The target was NAD(+)--rifampin ADP-ribosyltransferase, a bacterial enzyme that inactivates rifampin: MTGPFLHGTRAAFAPGDLVLPGRPSHFRPERPLMHVYFTTRPEAAAWGAELAAALALEAADPPEARVYEVEPTGPFEDDPNVTDKKFPGNPTRSYRSRAPLRVVGEVSDWPRHSPKELEVMLTGLARLRAQGLDVVYD

The starting binder was a nanobody of 118 residues: QVQLVESGGGLVQAGGSLRLSCAASGSIYVISIMGWYRQAPGKERELVAAIAIFDGGTYYADSVKGRFTISRDNAKNTVYLQMNSLKPEDTAVYYCAAKLMLSSADYWGQGTQVTVSS

Folding the sequences together gives this model.
Amino acid sequence: MTGPFLHGTRAAFAPGDLVLPGRPSHFRPERPLMHVYFTTRPEAAAWGAELAAALALEAADPPEARVYEVEPTGPFEDDPNVTDKKFPGNPTRSYRSRAPLRVVGEVSDWPRHSPKELEVMLTGLARLRAQGLDVVYD
Amino acid sequence: QVQLVESGGGLVQAGGSLRLSCAASGSIYVISIMGWYRQAPGKERELVAAIAIFDGGTYYADSVKGRFTISRDNAKNTVYLQMNSLKPEDTAVYYCAAKLMLSSADYWGQGTQVTVSS
Repeated sequence: MTGPFLHGTRAAFAPGDLVLPGRPSHFRPERPLMHVYFTTRPEAAAWGAELAAALALEAADPPEARVYEVEPTGPFEDDPNVTDKKFPGNPTRSYRSRAPLRVVGEVSDWPRHSPKELEVMLTGLARLRAQGLDVVYD
Repeated sequence: QVQLVESGGGLVQAGGSLRLSCAASGSIYVISIMGWYRQAPGKERELVAAIAIFDGGTYYADSVKGRFTISRDNAKNTVYLQMNSLKPEDTAVYYCAAKLMLSSADYWGQGTQVTVSS
């Protein structure tokens, strides 16, 4: 498994910082995440950053979407929220770890989704939650 | 719930081509992966190709690399499998499968028969 590994977020980091498990979930803010999430796919990292920023609870000044190159510091596995055993080889190339990610640096030129694409995604996730069909594996 | 409907199967001579379609519909809108399995009589179902809906990442089984191409239509929740240079060993029922974001449920189509004559 080769990188670069990417982490999308609303948090600001400097090189050498650790992305720690235990951050509030943007889907269930009252429950801290037991994993940190990352991917080798720039478009998937972009979704992570854009959703983290868009789902921030404070409306006055939404935080900036950011993508970082990271190094996992421990074992990691496929992200069960976006793939499962039906798809060995994990086309999403999305992962999670209970160990921190080490920040290598910020990626400044990452692909952005259109406001319409983001609206469609947020609407779909909200519909899952409203119907009680969302299952967050963490 | 999500429904997956396959089309495009049929009978074709070896060396020929077919294009399969799988359309997703239903009340759950967020699909993360779609793909194709196939099952020949007496054999286990095998993954043929898959595509990550959000970023276009693809997977192909070694037996079909260079001959089959999976693609997506972002506007229609539809994926296609272009099957070229077909061989008799490609004969199988082809099933569409999906992974929905944040769901553990299995989503499968009913299957479409592909028969490749020598």

The site consisted largely of loops. The target's stretch from P80 to R93 offered exposed backbone, the nonpolar side chains V82, F87 and P91, and charged ones such as K86. The site also took in its F27, R41, helical residues around W47 and M121, and the loop from L133 to Y137. All structures and binding outcomes here were computed, not measured.

The binder carrying K99R/M101F, both in CDR3, was predicted to fall far short of the starting design, which served as the current lead. Binder K99 had lain against target V82, T83, D84 and F87 and hydrogen bonded to the backbone of P80, while binder M101 had touched target V82. The variant could not be placed reliably on the target, so its contacts were unknown. Two larger side chains may have crowded the loop, but neither edit could be blamed separately from this result.

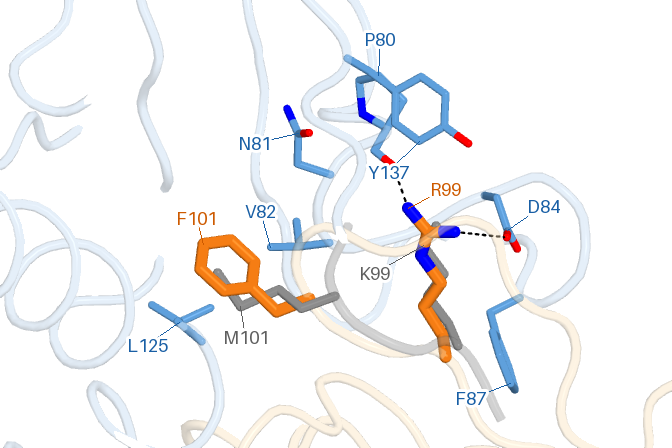
K99R/M101F near target P80, V82, D84 and F87, with old side chains in gray, new ones in orange and target residues in blue. Each close-up shows one of several predicted models, with close polar atoms joined by dashes; some don't hold up in repeat predictions, and the text doesn't count them.

The computed outcome of K99Q was a large loss of binding. No dependable arrangement emerged to replace the lysine's contacts. Glutamine can still donate hydrogen bonds, but it is shorter and uncharged, so lysine's reach or its positive charge near target D84 may have mattered.

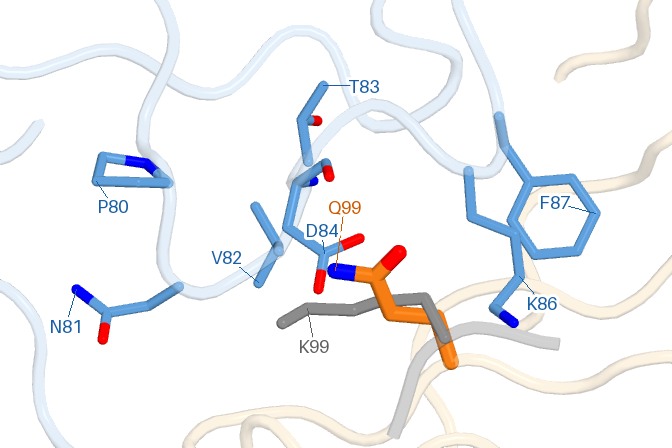
K99Q beside target P80, V82, T83, D84 and F87.

V30G, in the binder's CDR1, sharply weakened predicted binding. The valine had rested on a target helix at G124, L125 and L128, and without it the binder's position became uncertain. Glycine probably gave up that nonpolar contact and may also have made CDR1 more flexible.

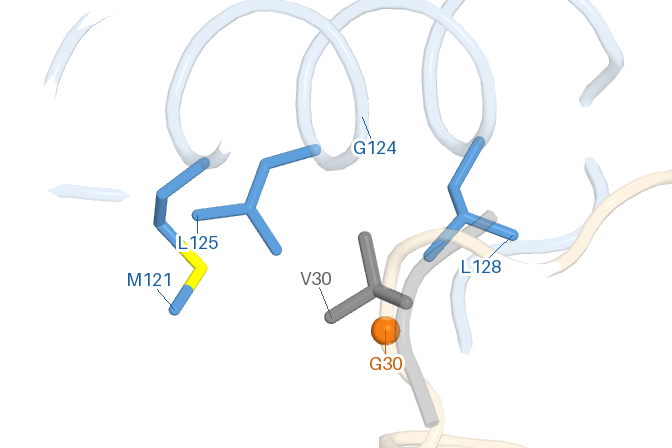
V30G, overlaid on the earlier design's pose, near target M121, G124, L125 and L128.

I33T left the binder's modelled hold on the target much looser. In the current lead, this CDR1 isoleucine sat among target T83, F87, P91 and T92, whereas the variant had no well-defined fit. Threonine branches in the same place but is smaller and polar, and it likely covered the phenylalanine and proline rings less well.

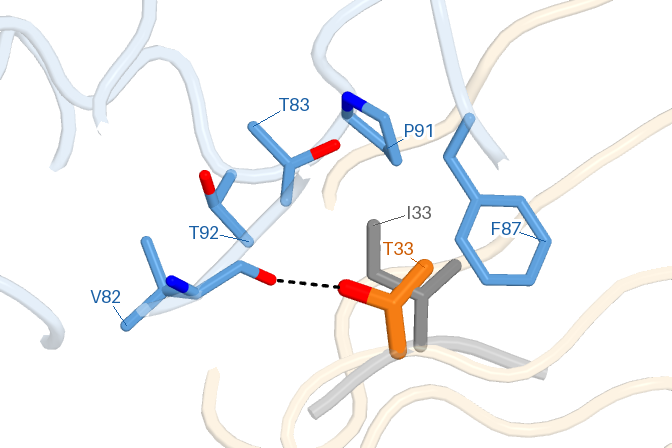
I33T among target T83, F87, P91 and T92.

The prediction for S32Q was much weaker binding. The CDR1 serine had touched target V82 and hydrogen bonded to its backbone. No trustworthy complex showed where the glutamine went, but its longer side chain plausibly overshot a backbone partner that a short hydroxyl could just meet.

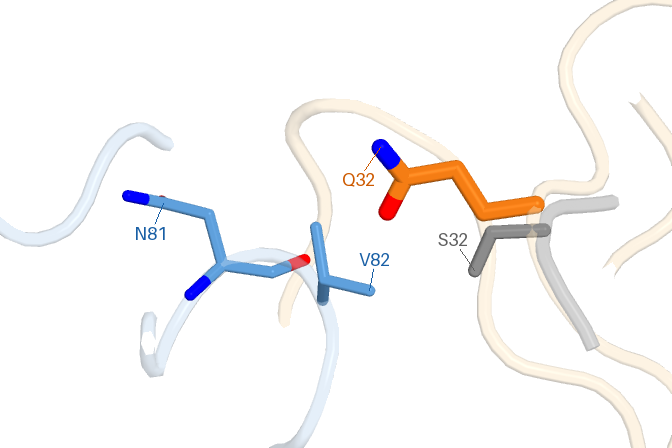
S32Q next to target N81 and V82.

S32F/D55F greatly reduced computed affinity. The edits removed both the serine that bonded to target V82 and a CDR2 aspartate that lay against target R41 and E43, forming a salt bridge with R41. The binding geometry was left unresolved. Phenylalanine could supply neither polar interaction, and either edit or both might have caused the loss.

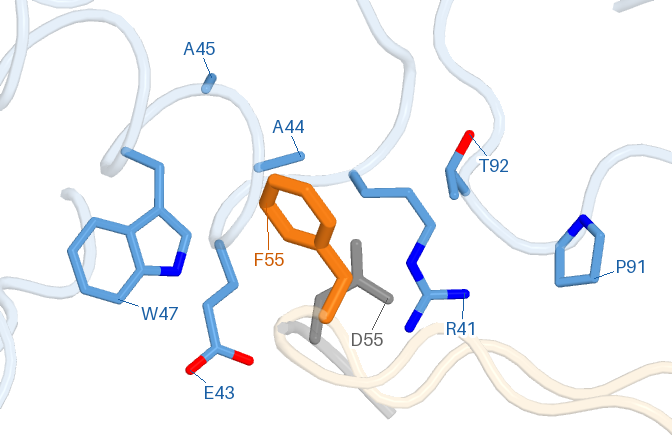
The D55F edit of S32F/D55F, overlaid on the earlier design's pose, near target R41, E43, W47 and T92.

With K99R alone, the binder was predicted to perform far below the current lead. It again lacked a reliable placement, so the arginine was damaging even without M101F. Because arginine kept the positive charge, the fit along target V82 to F87 seemed to depend on lysine's slender shape, which a broad guanidinium group would not reproduce.

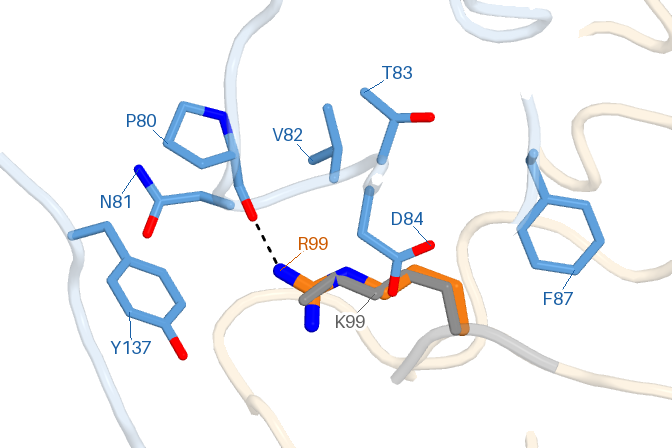
K99R near target P80, V82, D84, F87 and Y137.

For D106K in CDR3, the modelled result was a steep loss of engagement. Binder D106 had formed a salt bridge with target K86, a residue also contacted by binder Y37 and W108. The variant gave no credible complex. Reversing the charge presumably replaced attraction with repulsion.

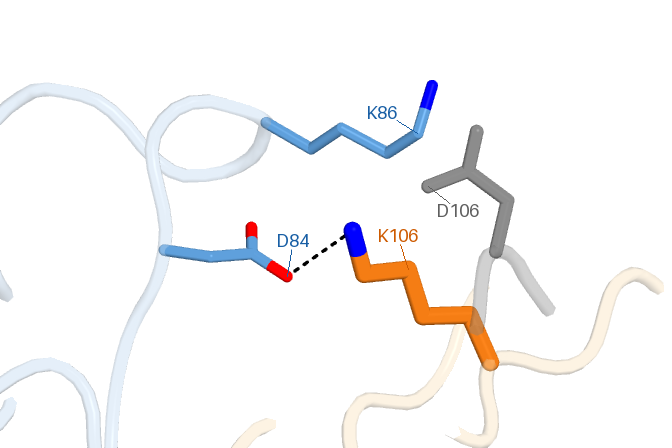
D106K with target D84 and K86.

D106L also weakened predicted binding severely. Leucine could not form the salt bridge to target K86, and the binder again had no settled orientation. Since a neutral residue failed too, loss of the acidic partner offered a simpler explanation for both variants than repulsion alone.

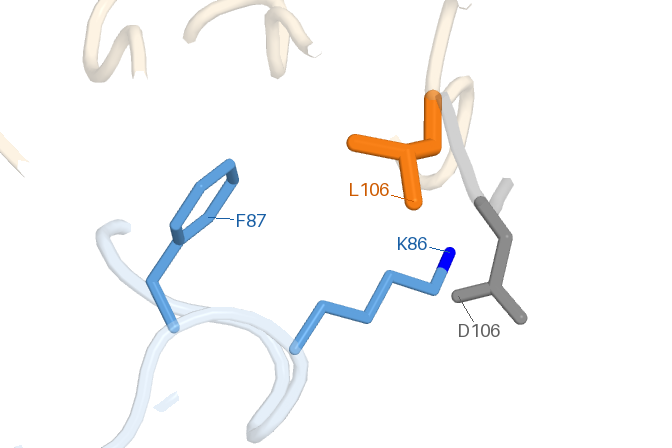
D106L with target K86 and F87.

I28T/A50R made the computed grip far looser. Binder I28 in CDR1 had made no consistent target contact, while A50 in CDR2 had touched target F87. The new contacts could not be established. Crowding of F87 by the long, charged arginine was the likelier cause, although an effect of I28T on loop shape could not be excluded.

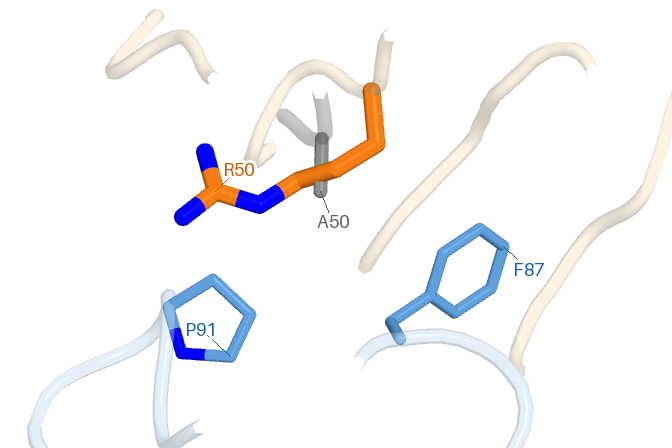
The A50R edit of I28T/A50R, near target F87 and P91.

A98Y was expected to weaken binding greatly. Binder A98, at the base of CDR3, had hydrogen bonded to target K86 through its own backbone. Tyrosine has the same backbone atoms, yet no convincing fit was found. Its ring may have been too large to let that backbone stay in position.

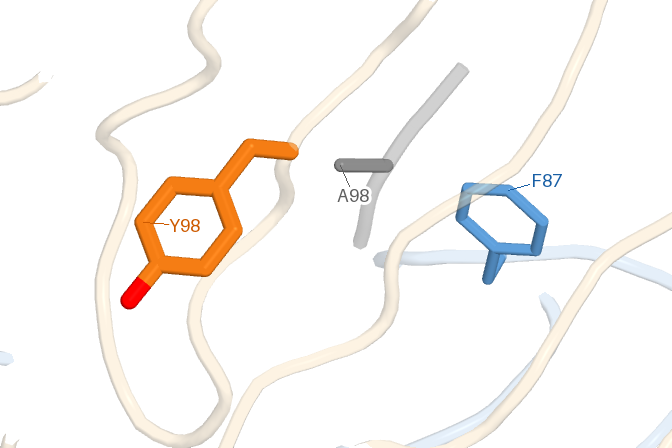
A98Y beside target F87.

K99H lowered predicted affinity by a wide margin. As with glutamine and arginine, the lysine's contacts gave way to an uncertain complex. Histidine is shorter, stiffer and mostly neutral, and together these edits suggested that the target loop suited a long, narrow, flexible side chain ending in an amine.

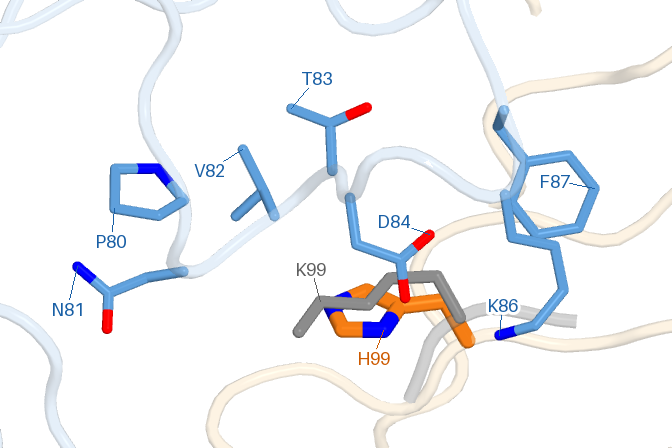
K99H near target P80, V82, T83, D84 and F87.

The binder carrying D55H outperformed the starting design in predicted binding and became the current lead. The histidine stayed against target R41 and E43, exchanging the salt bridge to R41 for hydrogen bonds from its side chain and backbone. It also reached target T92, touching it and bonding to its backbone. Elsewhere, binder L102 lost contact with target V136. A ring able to both pack and hydrogen bond may have repaid the lost charge by engaging a second target segment.

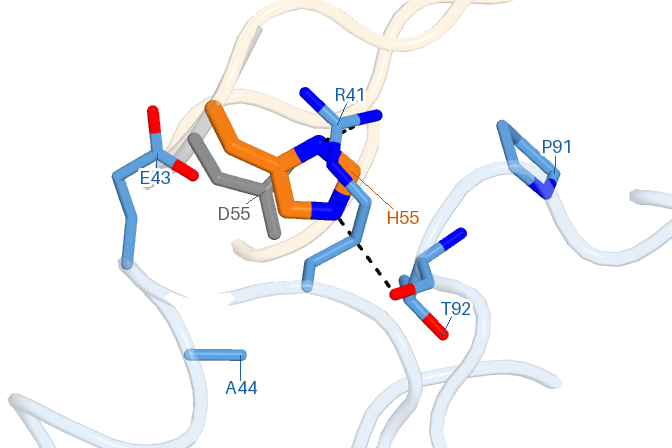
D55H among target R41, E43, P91 and T92.

The computed outcome of adding G57D/L102F was a further improvement, and both edits were carried forward. In CDR2, G57 had only grazed target R41 and P91, whereas D57 lay against R41 and formed salt bridges with both R41 and R93. In CDR3, F102 preserved the leucine's contacts with target F27 and N81 and its backbone hydrogen bonds to N81 and V135, while adding contact with L125 and V136.

Meanwhile, binder H55 lost its hydrogen bonds to target R41, and binder A52 no longer touched target T92. An acid beside two arginines and a larger ring on a nonpolar patch were both plausible sources of the gain, but neither was tested alone.

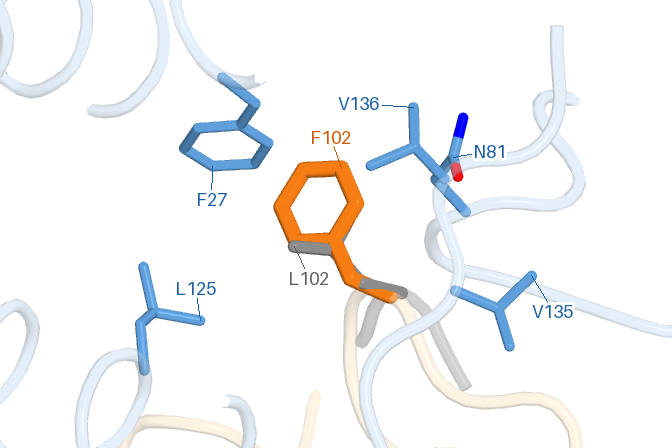
The L102F edit of G57D/L102F, with target F27, N81, L125, V135 and V136.

A52Y in CDR2 markedly weakened modelled binding relative to the current lead. The alanine had sat against target P91, and the tyrosine variant could not be positioned with confidence. Where a methyl group already reached the target, there was probably little room for an aromatic ring.

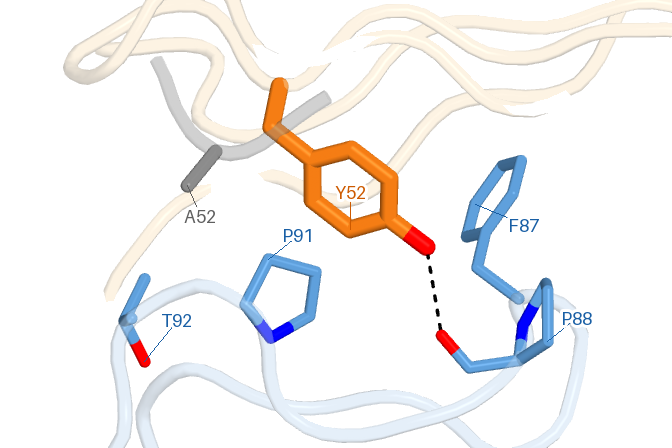
A52Y near target F87, P88, P91 and T92.

A98S left the predicted hold tighter and joined the current lead. Serine retained the backbone hydrogen bond to target K86, consistent with this position accepting small residues but not tyrosine. It made no new contact, and binder K99 lost its hydrogen bond to target P80, so the contacts did not explain the gain. The result also suggested that the P80 bond was not the main reason lysine had been preferred.

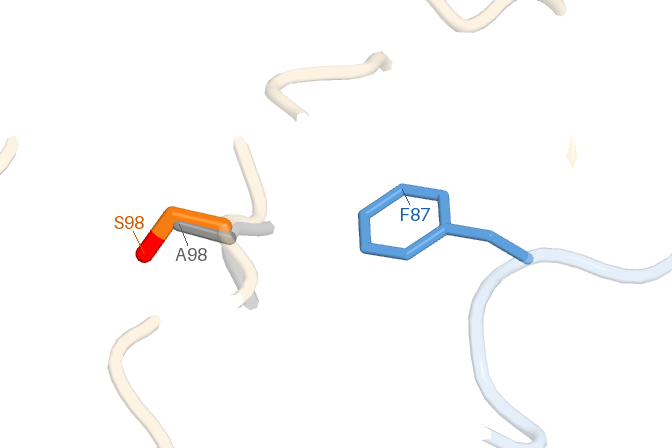
A98S beside target F87.

D106L, now made in the current lead with its accumulated edits, again caused a large drop in computed affinity. The salt bridge to target K86 was removed, and no reliable complex remained. The gains elsewhere apparently could not compensate, so the aspartate stayed.

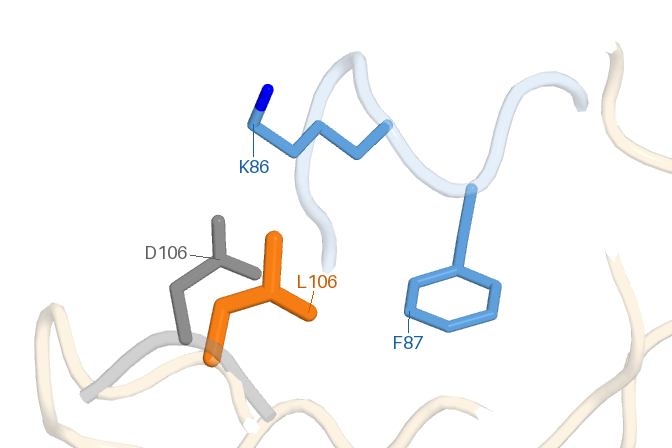
D106L near target K86 and F87.

The best design overall was D55H/G57D/A98S/L102F, which had a confidently modelled interface and was predicted to bind far better than the start: QVQLVESGGGLVQAGGSLRLSCAASGSIYVISIMGWYRQAPGKERELVAAIAIFHGDTYYADSVKGRFTISRDNAKNTVYLQMNSLKPEDTAVYYCASKLMFSSADYWGQGTQVTVSS

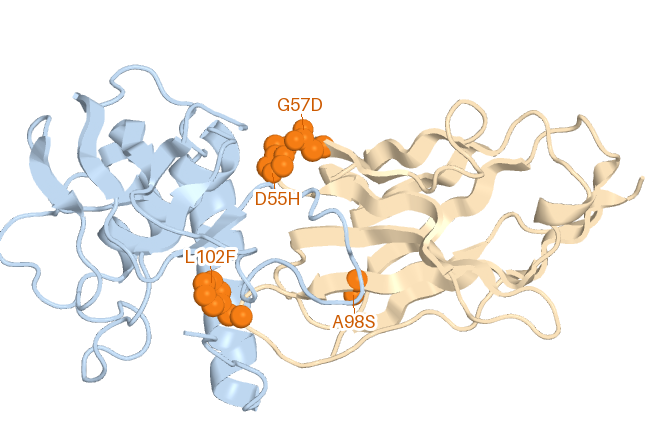
The whole final complex, with the target in pale blue, the binder in pale orange and the side chains of D55H/G57D/A98S/L102F as orange spheres.

Taken together, the predictions favored a binder that closely fitted the target's P80 to R93 loop. On the binder, that meant lysine at 99 along the loop, an acid at 106 facing target K86, a short hydrogen bonding residue at 32 beside target V82, and nonpolar isoleucine at 33 against target F87 and P91. Valine at binder position 30 supplied nonpolar contact with the target helix. Around this core, the predictions favored histidine at 55 and, as a pair, aspartate at 57 facing target R41 and R93 with phenylalanine at 102 near target F27 and V136.

Small side chains were preferred at binder positions 52 and 98, with serine best of those tried at 98, and probably at 50 as well. The changes to avoid, by these predictions, were bulk at those positions or at 32, less nonpolar surface at 30 or 33, loss of the negative charge at 106, and replacement of K99, even by arginine.